Biochemist: The site on this GTP-binding protein from Ruminococcus sp. is a strand with exposed backbone, lined by greasy side chains and flanked by charges. How does a minibinder satisfy all that at once?

The target sequence is MHIHLPDERIPEILQAMLNDPNCGTIYRIKGALPLKQNRWLSINLTQKKAELQTVSNGQSVLIVIGDQLNRAALDAHLKAENTDPDYVSI

The 86-residue starting binder is MNAFLLKIRDDGGEKIHLYLMLLNPDEDITAEELFKLMMDAVRDYLEDEYEEKGLSEEEFERRMKIAAKMIRRMLEEFMEELRRRN

Modelled complex:
């Protein structure tokens, strides 16, 4: 899966994922996503707190910890907002 | 990507489902790097449990060891699957 999300949309997308009961019960989402200008968003979210920090290095990896996780539902949240290069004609 | 099922109690109690999402297939990520990322996430999760339920240090370390064994086994299977694609 090749996913690129607009910088300003990332917090809302992840929060929607966290709060969607169709995804299962999510305890934590941790990882990183790329931002513009070779920056990265470091992500560490739970139901009680959100830690989002801009950092200089990362890998495009998200780890979801939970119970009865629904892969298709989790993927759908990311795919719905994906700006994959396939949508860019340049 | 692959979902990992992790049971972190000896008695088969509450289990954790881990879903590893690799979001850019062009990035080179080693099995050891993935292991570290997954263990960091599990550590953060268990630290919350430690604070909320008052786990002993011994119980925390035991659950970390169980998680490490399961994650390492599943990553070995994942890396073998990637090699078949070549």
């Amino acid at each position: 899966m090749h996913i690129h999300l607009p910088d300003e949309r990332i917090p809302e997308i992840l929060q929607a994922m966290l709060n969607d009961p169709n995804c299962g019960t999510i305890y934590r989402i941790k990882g990183a996503l790329p931002l513009k200008q070779n920056r990265w968003l470091s992500i560490n979210l739970t139901q009680k707190k959100a830690e989002l920090q801009t950092v200089s290095n990362g890998q495009s990896v998200l780890i979801v910890i939970g119970d009865q996780l629904n892969r298709a539902a989790l993927d759908a949240h990311l795919k719905a907002e994906n700006t994959d290069p396939d949508y860019v004609s340049i | 990507m692959n979902a990992f099922l992790l049971k972190i109690r000896d008695d088969g109690g509450e289990k954790i489902h881990l879903y590893l999402m690799l979001l850019n297939p062009d990035e080179d990520i080693t099995a050891e790097e993935l292991f570290k990322l997954m263990m960091d996430a599990v550590r953060d999760y268990l630290e919350d449990e430690y604070e909320e339920k008052g786990l002993s240090e011994e119980e925390f370390e035991r659950r970390m060891k169980i998680a490490a064994k399961m994650i390492r086994r599943m990553l070995e299977e994942f890396m073998e699957e990637l090699r078949r694609r070549n």

Structural biologist: It pairs its second strand with target L62 to G66 and lays a helix over target V61, I63 and I65. Every structure and binding outcome here is computed, not measured.

Biochemist: Does H17D+M21Q impair binding?

Structural biologist: No, it improves predicted binding. Both sit on the pairing strand and keep their backbone hydrogen bonds. Binder D17 bonds to the backbone of target Q68 as well as L69, which may offset the like charge of target D67 nearby. Binder Q21 trades side-chain contact with target L62 for I3. I can't divide the credit, but this becomes the current lead.

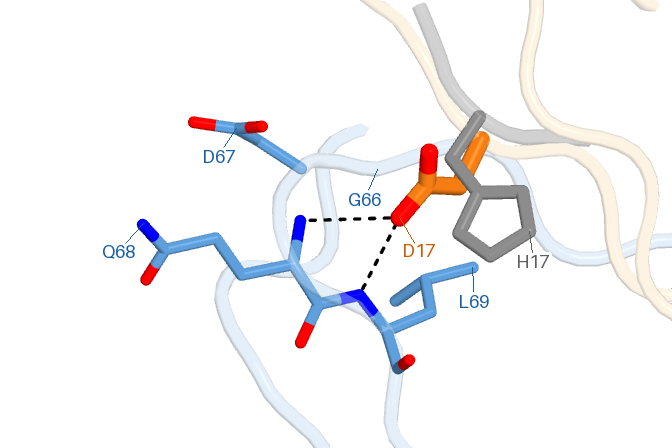
H17D beside target G66, D67, Q68 and L69, with the old side chain gray, the new one orange and the target blue. Only one of the repeated predictions is pictured each time, with dashes for its possible hydrogen bonds; a bond that most other predictions lack is treated as absent in the text.

Biochemist: Would you expect M1S+L5V to loosen the current lead's hold?

Structural biologist: No, the model tightens it. The binder's N-terminal methionine lay against target M1, I3, D75, L78 and K79; serine instead hydrogen-bonds to target R71. On the first strand, V5 keeps target R71 but leaves L69. Binder Q21 now bonds to target D75, perhaps because the methionine has made room. Both substitutions join the current lead.

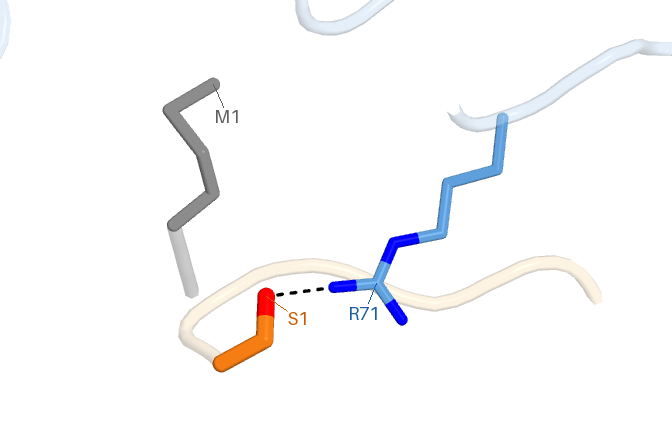
M1S near target R71, with the old binder laid onto the new pose.

Biochemist: What does I16T+E33R do to the strength of the complex?

Structural biologist: Nothing notable is predicted. The strand threonine only grazes target I65, where isoleucine nestled, and the helix arginine touches target Q59 without glutamate's hydrogen bond. Neither original contact looks essential. The current lead stays.

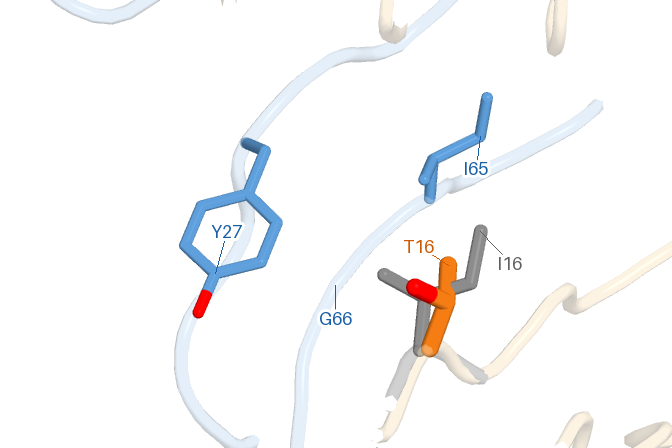
I16T with target Y27, I65 and G66.

Biochemist: So if I introduce L18T+P25L, does binding go down?

Structural biologist: Yes, predicted binding drops sharply. Binder T18 still meets target I65, but brings a hydroxyl to a greasy spot. Loop residue P25 rested against target M1 and H2; leucine makes a backbone bond to that M1 instead. Lost hydrophobic cover or a floppier loop could be responsible.

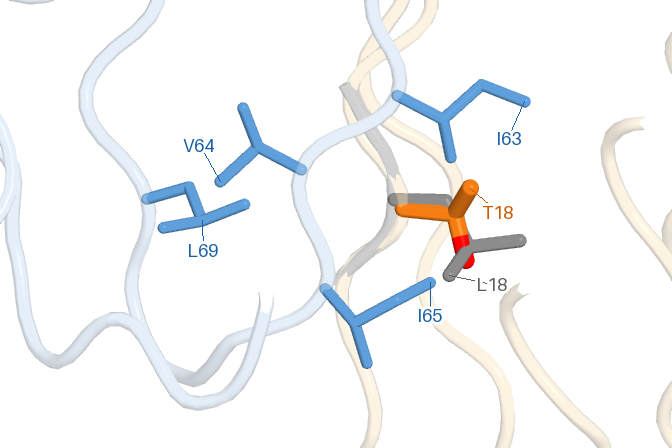
L18T with target I63, V64, I65 and L69.

Biochemist: Is the I29M+A41Y variant worth pursuing?

Structural biologist: No, it is predicted to bind far worse. Loop residue M29 reaches target Q59 and V61, which isoleucine only brushed. Helix residue Y41 adds target G31 to alanine's K30 and I63. Yet binder I16 and L20 lose their contacts, so the added bulk may displace the strand.

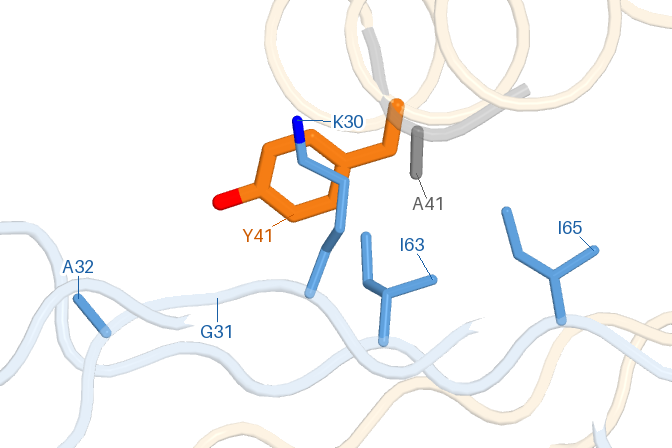
A41Y with target K30, G31, A32, I63 and I65.

Biochemist: Does N24D+Y45H impair binding?

Structural biologist: No, modelled binding is left intact. Aspartate keeps the loop's hydrogen bond to target H2, and histidine, another flat ring, still rests on target Y27 and I65 from the helix. With no clear gain, the current lead stands.

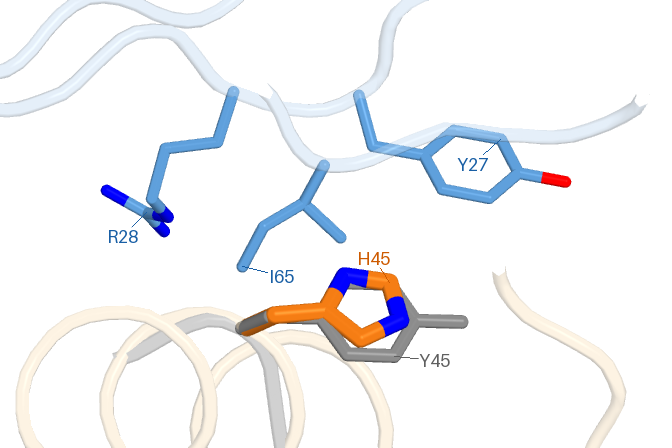
Y45H with target Y27, R28 and I65.

Biochemist: Would you expect Q21M+D26T to loosen the hold?

Structural biologist: Yes, it loosens in the prediction. Restoring methionine keeps contact with target I3 and L78 but gives up the hydrogen bond to D75, while loop residue T26 loses aspartate's bond to target H2. Either loss could matter.

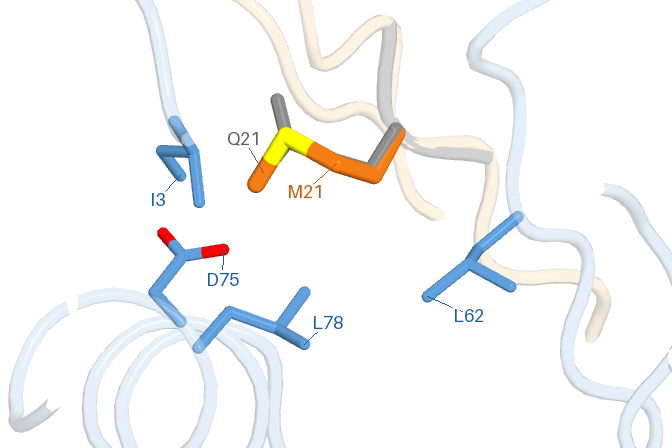
Q21M with target I3, L62, D75 and L78.

Biochemist: What does Q21E+L37I do to the complex's strength?

Structural biologist: It greatly weakens the modelled complex. Glutamate puts a negative charge beside target D75, where glutamine hydrogen-bonded, and loses target I3. Helix residue I37 keeps target Q59 and V61 and adds I63. I suspect repulsion, though the pair leaves that unproven.

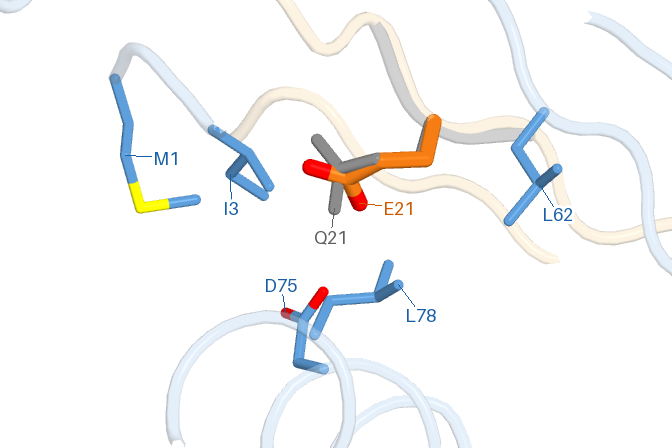
Q21E with target M1, I3, L62, D75 and L78.

Biochemist: If I introduce Y19I+E33N, does binding go down?

Structural biologist: Yes, computed binding falls. From the pairing strand, Y19 lies against target V64, R71 and L74 and hydrogen-bonds to D75. Isoleucine keeps the backbone pairing, but its side chain reaches only target L69 and R71. Binder N33 also loses the bond to target Q59; since the earlier arginine variant tolerated that, I suspect the missing tyrosine more.

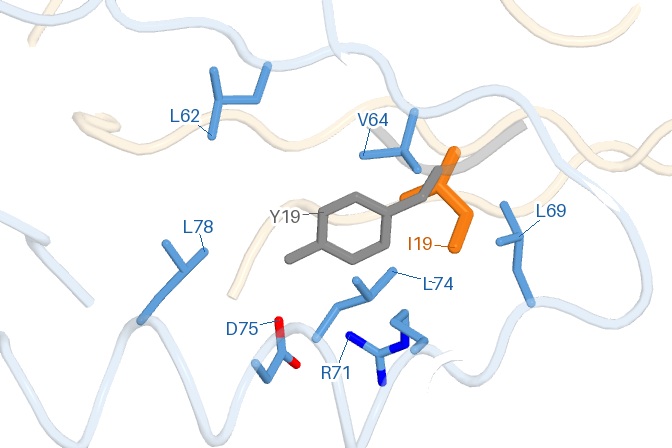
Y19I with target L62, V64, L69, R71, L74, D75 and L78.

Biochemist: Is Y19L+D40Q worth pursuing?

Structural biologist: No, its predicted binding is much worse. Leucine retains target V64 and R71 but, like isoleucine, loses L74 and D75. Helix residue Q40 settles against target K30, which aspartate hardly reached. Grease alone seems a poor replacement for a ring tipped with a hydroxyl.

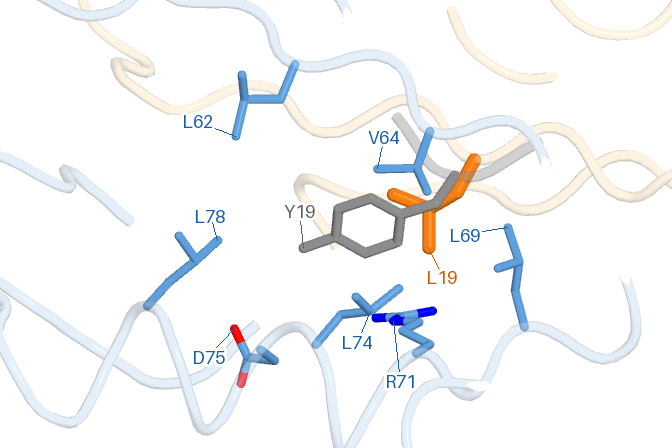
Y19L with target L62, V64, L69, R71, L74, D75 and L78.

Biochemist: Does D17S+L23K impair binding?

Structural biologist: Yes, severely, by the prediction. Serine loses aspartate's bonds to the backbone of target Q68 and L69. Loop residue L23 sits among target I3, L33, P34, S60, V61 and L62; lysine keeps only L33 and S60, and loses the backbone bond to I3. A charge probably suits that greasy hollow badly, though both changes may contribute.

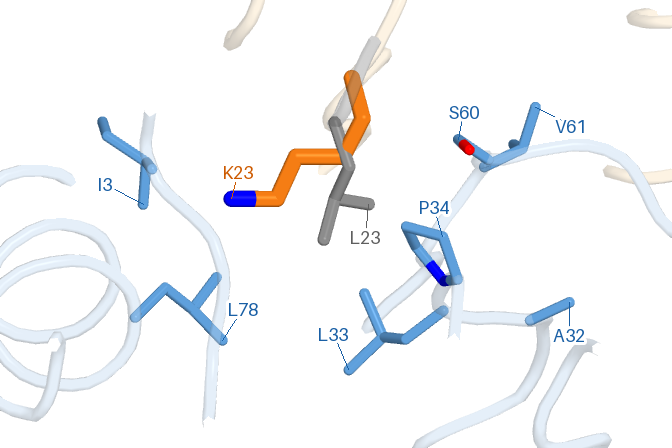
L23K with target I3, A32, L33, P34, S60, V61 and L78.

Biochemist: Would you expect V5W+D44Q to loosen the hold?

Structural biologist: Yes, the modelled hold loosens. Despite its size, tryptophan only skims target R71, where valine sat snugly. Helix residue Q44 still hydrogen-bonds to target R28 and N44 but, being neutral, loses the salt bridge to K30. Both are plausible costs.

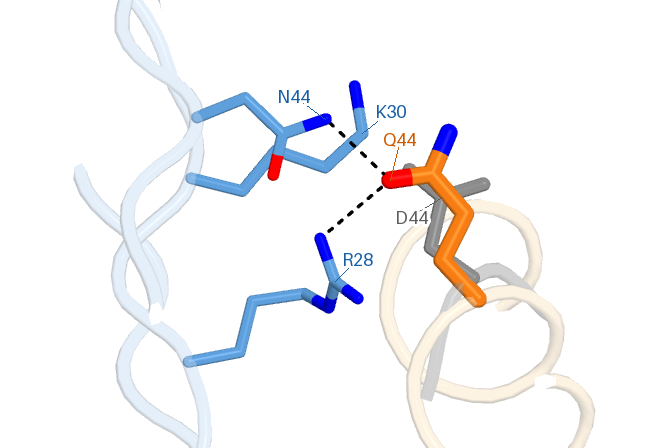
D44Q with target R28, K30 and N44.

Biochemist: What does Q21W+N24S do to the complex's strength?

Structural biologist: It weakens it greatly in the model. Tryptophan keeps the bond to target D75 and spreads onto target M1, M17, L62, V64 and L74. But binder Y19's side chain leaves target V64, and binder A3 and V5 leave R71, suggesting crowding. Binder S24 also loses the bond to target H2.

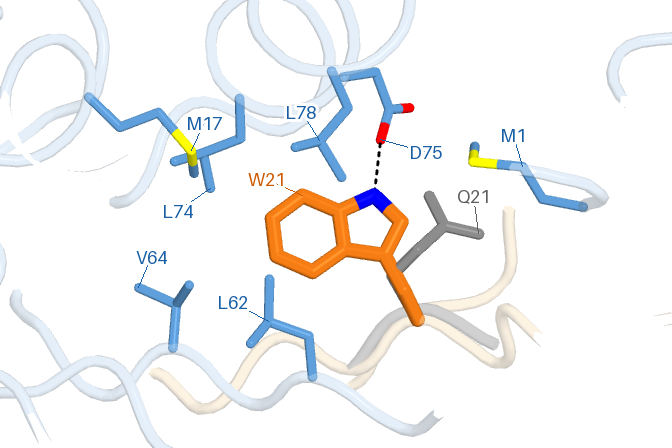
Q21W with target M1, M17, L62, V64, L74, D75 and L78.

Biochemist: So if I introduce Y19R+L37W, does binding go down?

Structural biologist: Yes, predicted binding drops steeply. Arginine forms a salt bridge with target D75, but approaches the like-charged R71 and gives up tyrosine's side-chain contacts with V64 and L74. Binder W37 adds target G31, A32 and I63. Binder S1, A3 and V5 all lose target R71, perhaps through repulsion or bulk.

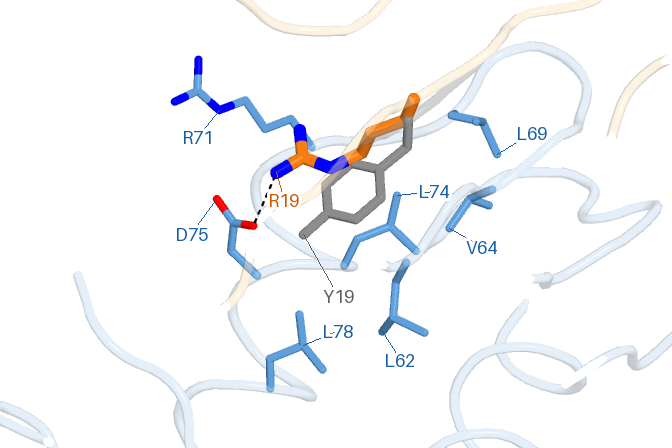
Y19R with target L62, V64, L69, R71, L74, D75 and L78.

Biochemist: Is E33H+V42A worth pursuing?

Structural biologist: No, it is expected to bind worse. Histidine touches target Q59 without a hydrogen bond, as the tolerated arginine did, and helix position 42 only brushes target I65 before and after. Those contacts don't explain the result, though binder I16, L18 and L20 also lose hydrophobic contacts.

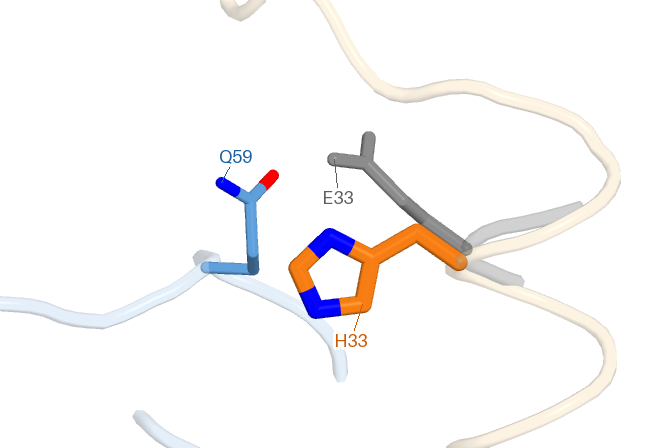
E33H with target Q59.

Biochemist: Does L34I+M38F impair binding?

Structural biologist: Yes, predicted binding is impaired. Both lie on the helix: isoleucine loses leucine's contact with target V61, while phenylalanine meets target I63 as methionine did. Both remain hydrophobic, so shape may be the issue.

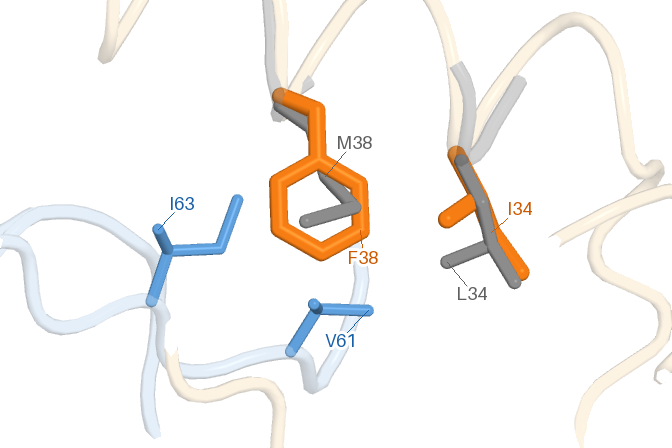
M38F and L34I with target V61 and I63.

Biochemist: Would you expect Q21Y+E52A to loosen the hold?

Structural biologist: Yes, the computed hold loosens. Tyrosine keeps the bond to target D75 and trades target I3 for M1, L62 and V64. As with tryptophan, binder A3 and V5 leave target R71, again suggesting crowding. Helix residue A52 also forfeits the salt bridge to target K48.

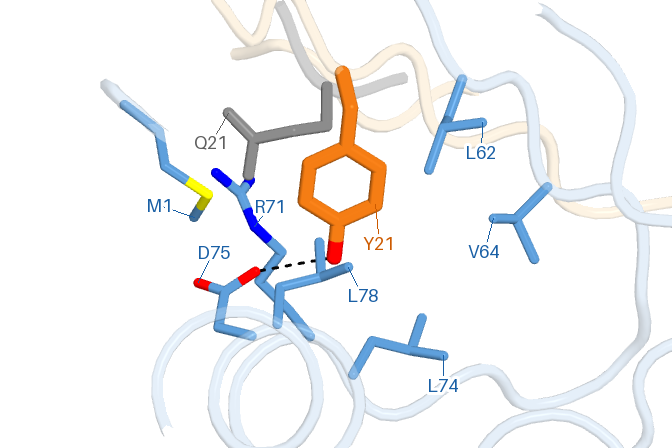
Q21Y with target M1, L62, V64, R71, L74, D75 and L78.

Biochemist: Which design comes out best, and what does this target want?

Structural biologist: The best carries M1S+L5V+H17D+M21Q. It is predicted to bind far better than the start, with a confidently modelled interface.

Its sequence is SNAFVLKIRDDGGEKIDLYLQLLNPDEDITAEELFKLMMDAVRDYLEDEYEEKGLSEEEFERRMKIAAKMIRRMLEEFMEELRRRN

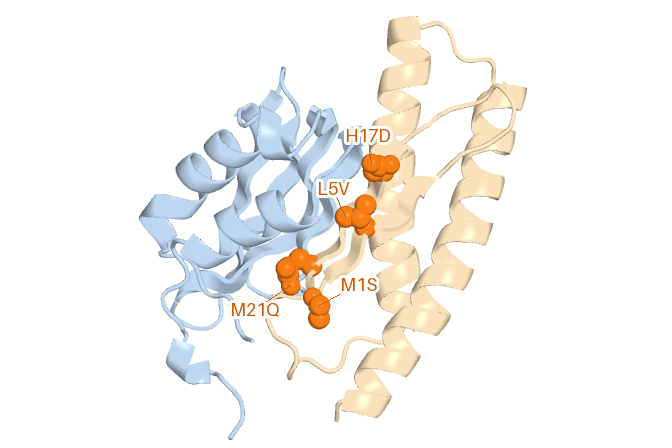
The final complex, target pale blue and binder pale orange, with side chains that differ from the start as orange spheres.

Structural biologist: Substitutions came in pairs, so single-position preferences are inferences. The predictions favor backbone pairing through binder positions 17, 19, 21 and 23. They favor aspartate at 17 for the target's loop backbone, tyrosine at 19 and a slim, neutral glutamine at 21 for target D75, and leucine at 23 for the greasy hollow. Small residues at binder 1 and 5 suit target R71.

Over the target's hydrophobic strand, they favor binder L18, L34, L37, M38 and a small A41, with acidic D44 and E52 facing target K30 and K48. Binder 16, 24, 33 and 45 tolerate some changes. They disfavor losing the tyrosine at 19, an acid at 21, lysine at 23, and big rings at 5, 21, 37 or 41, even when those rings touch more of the target.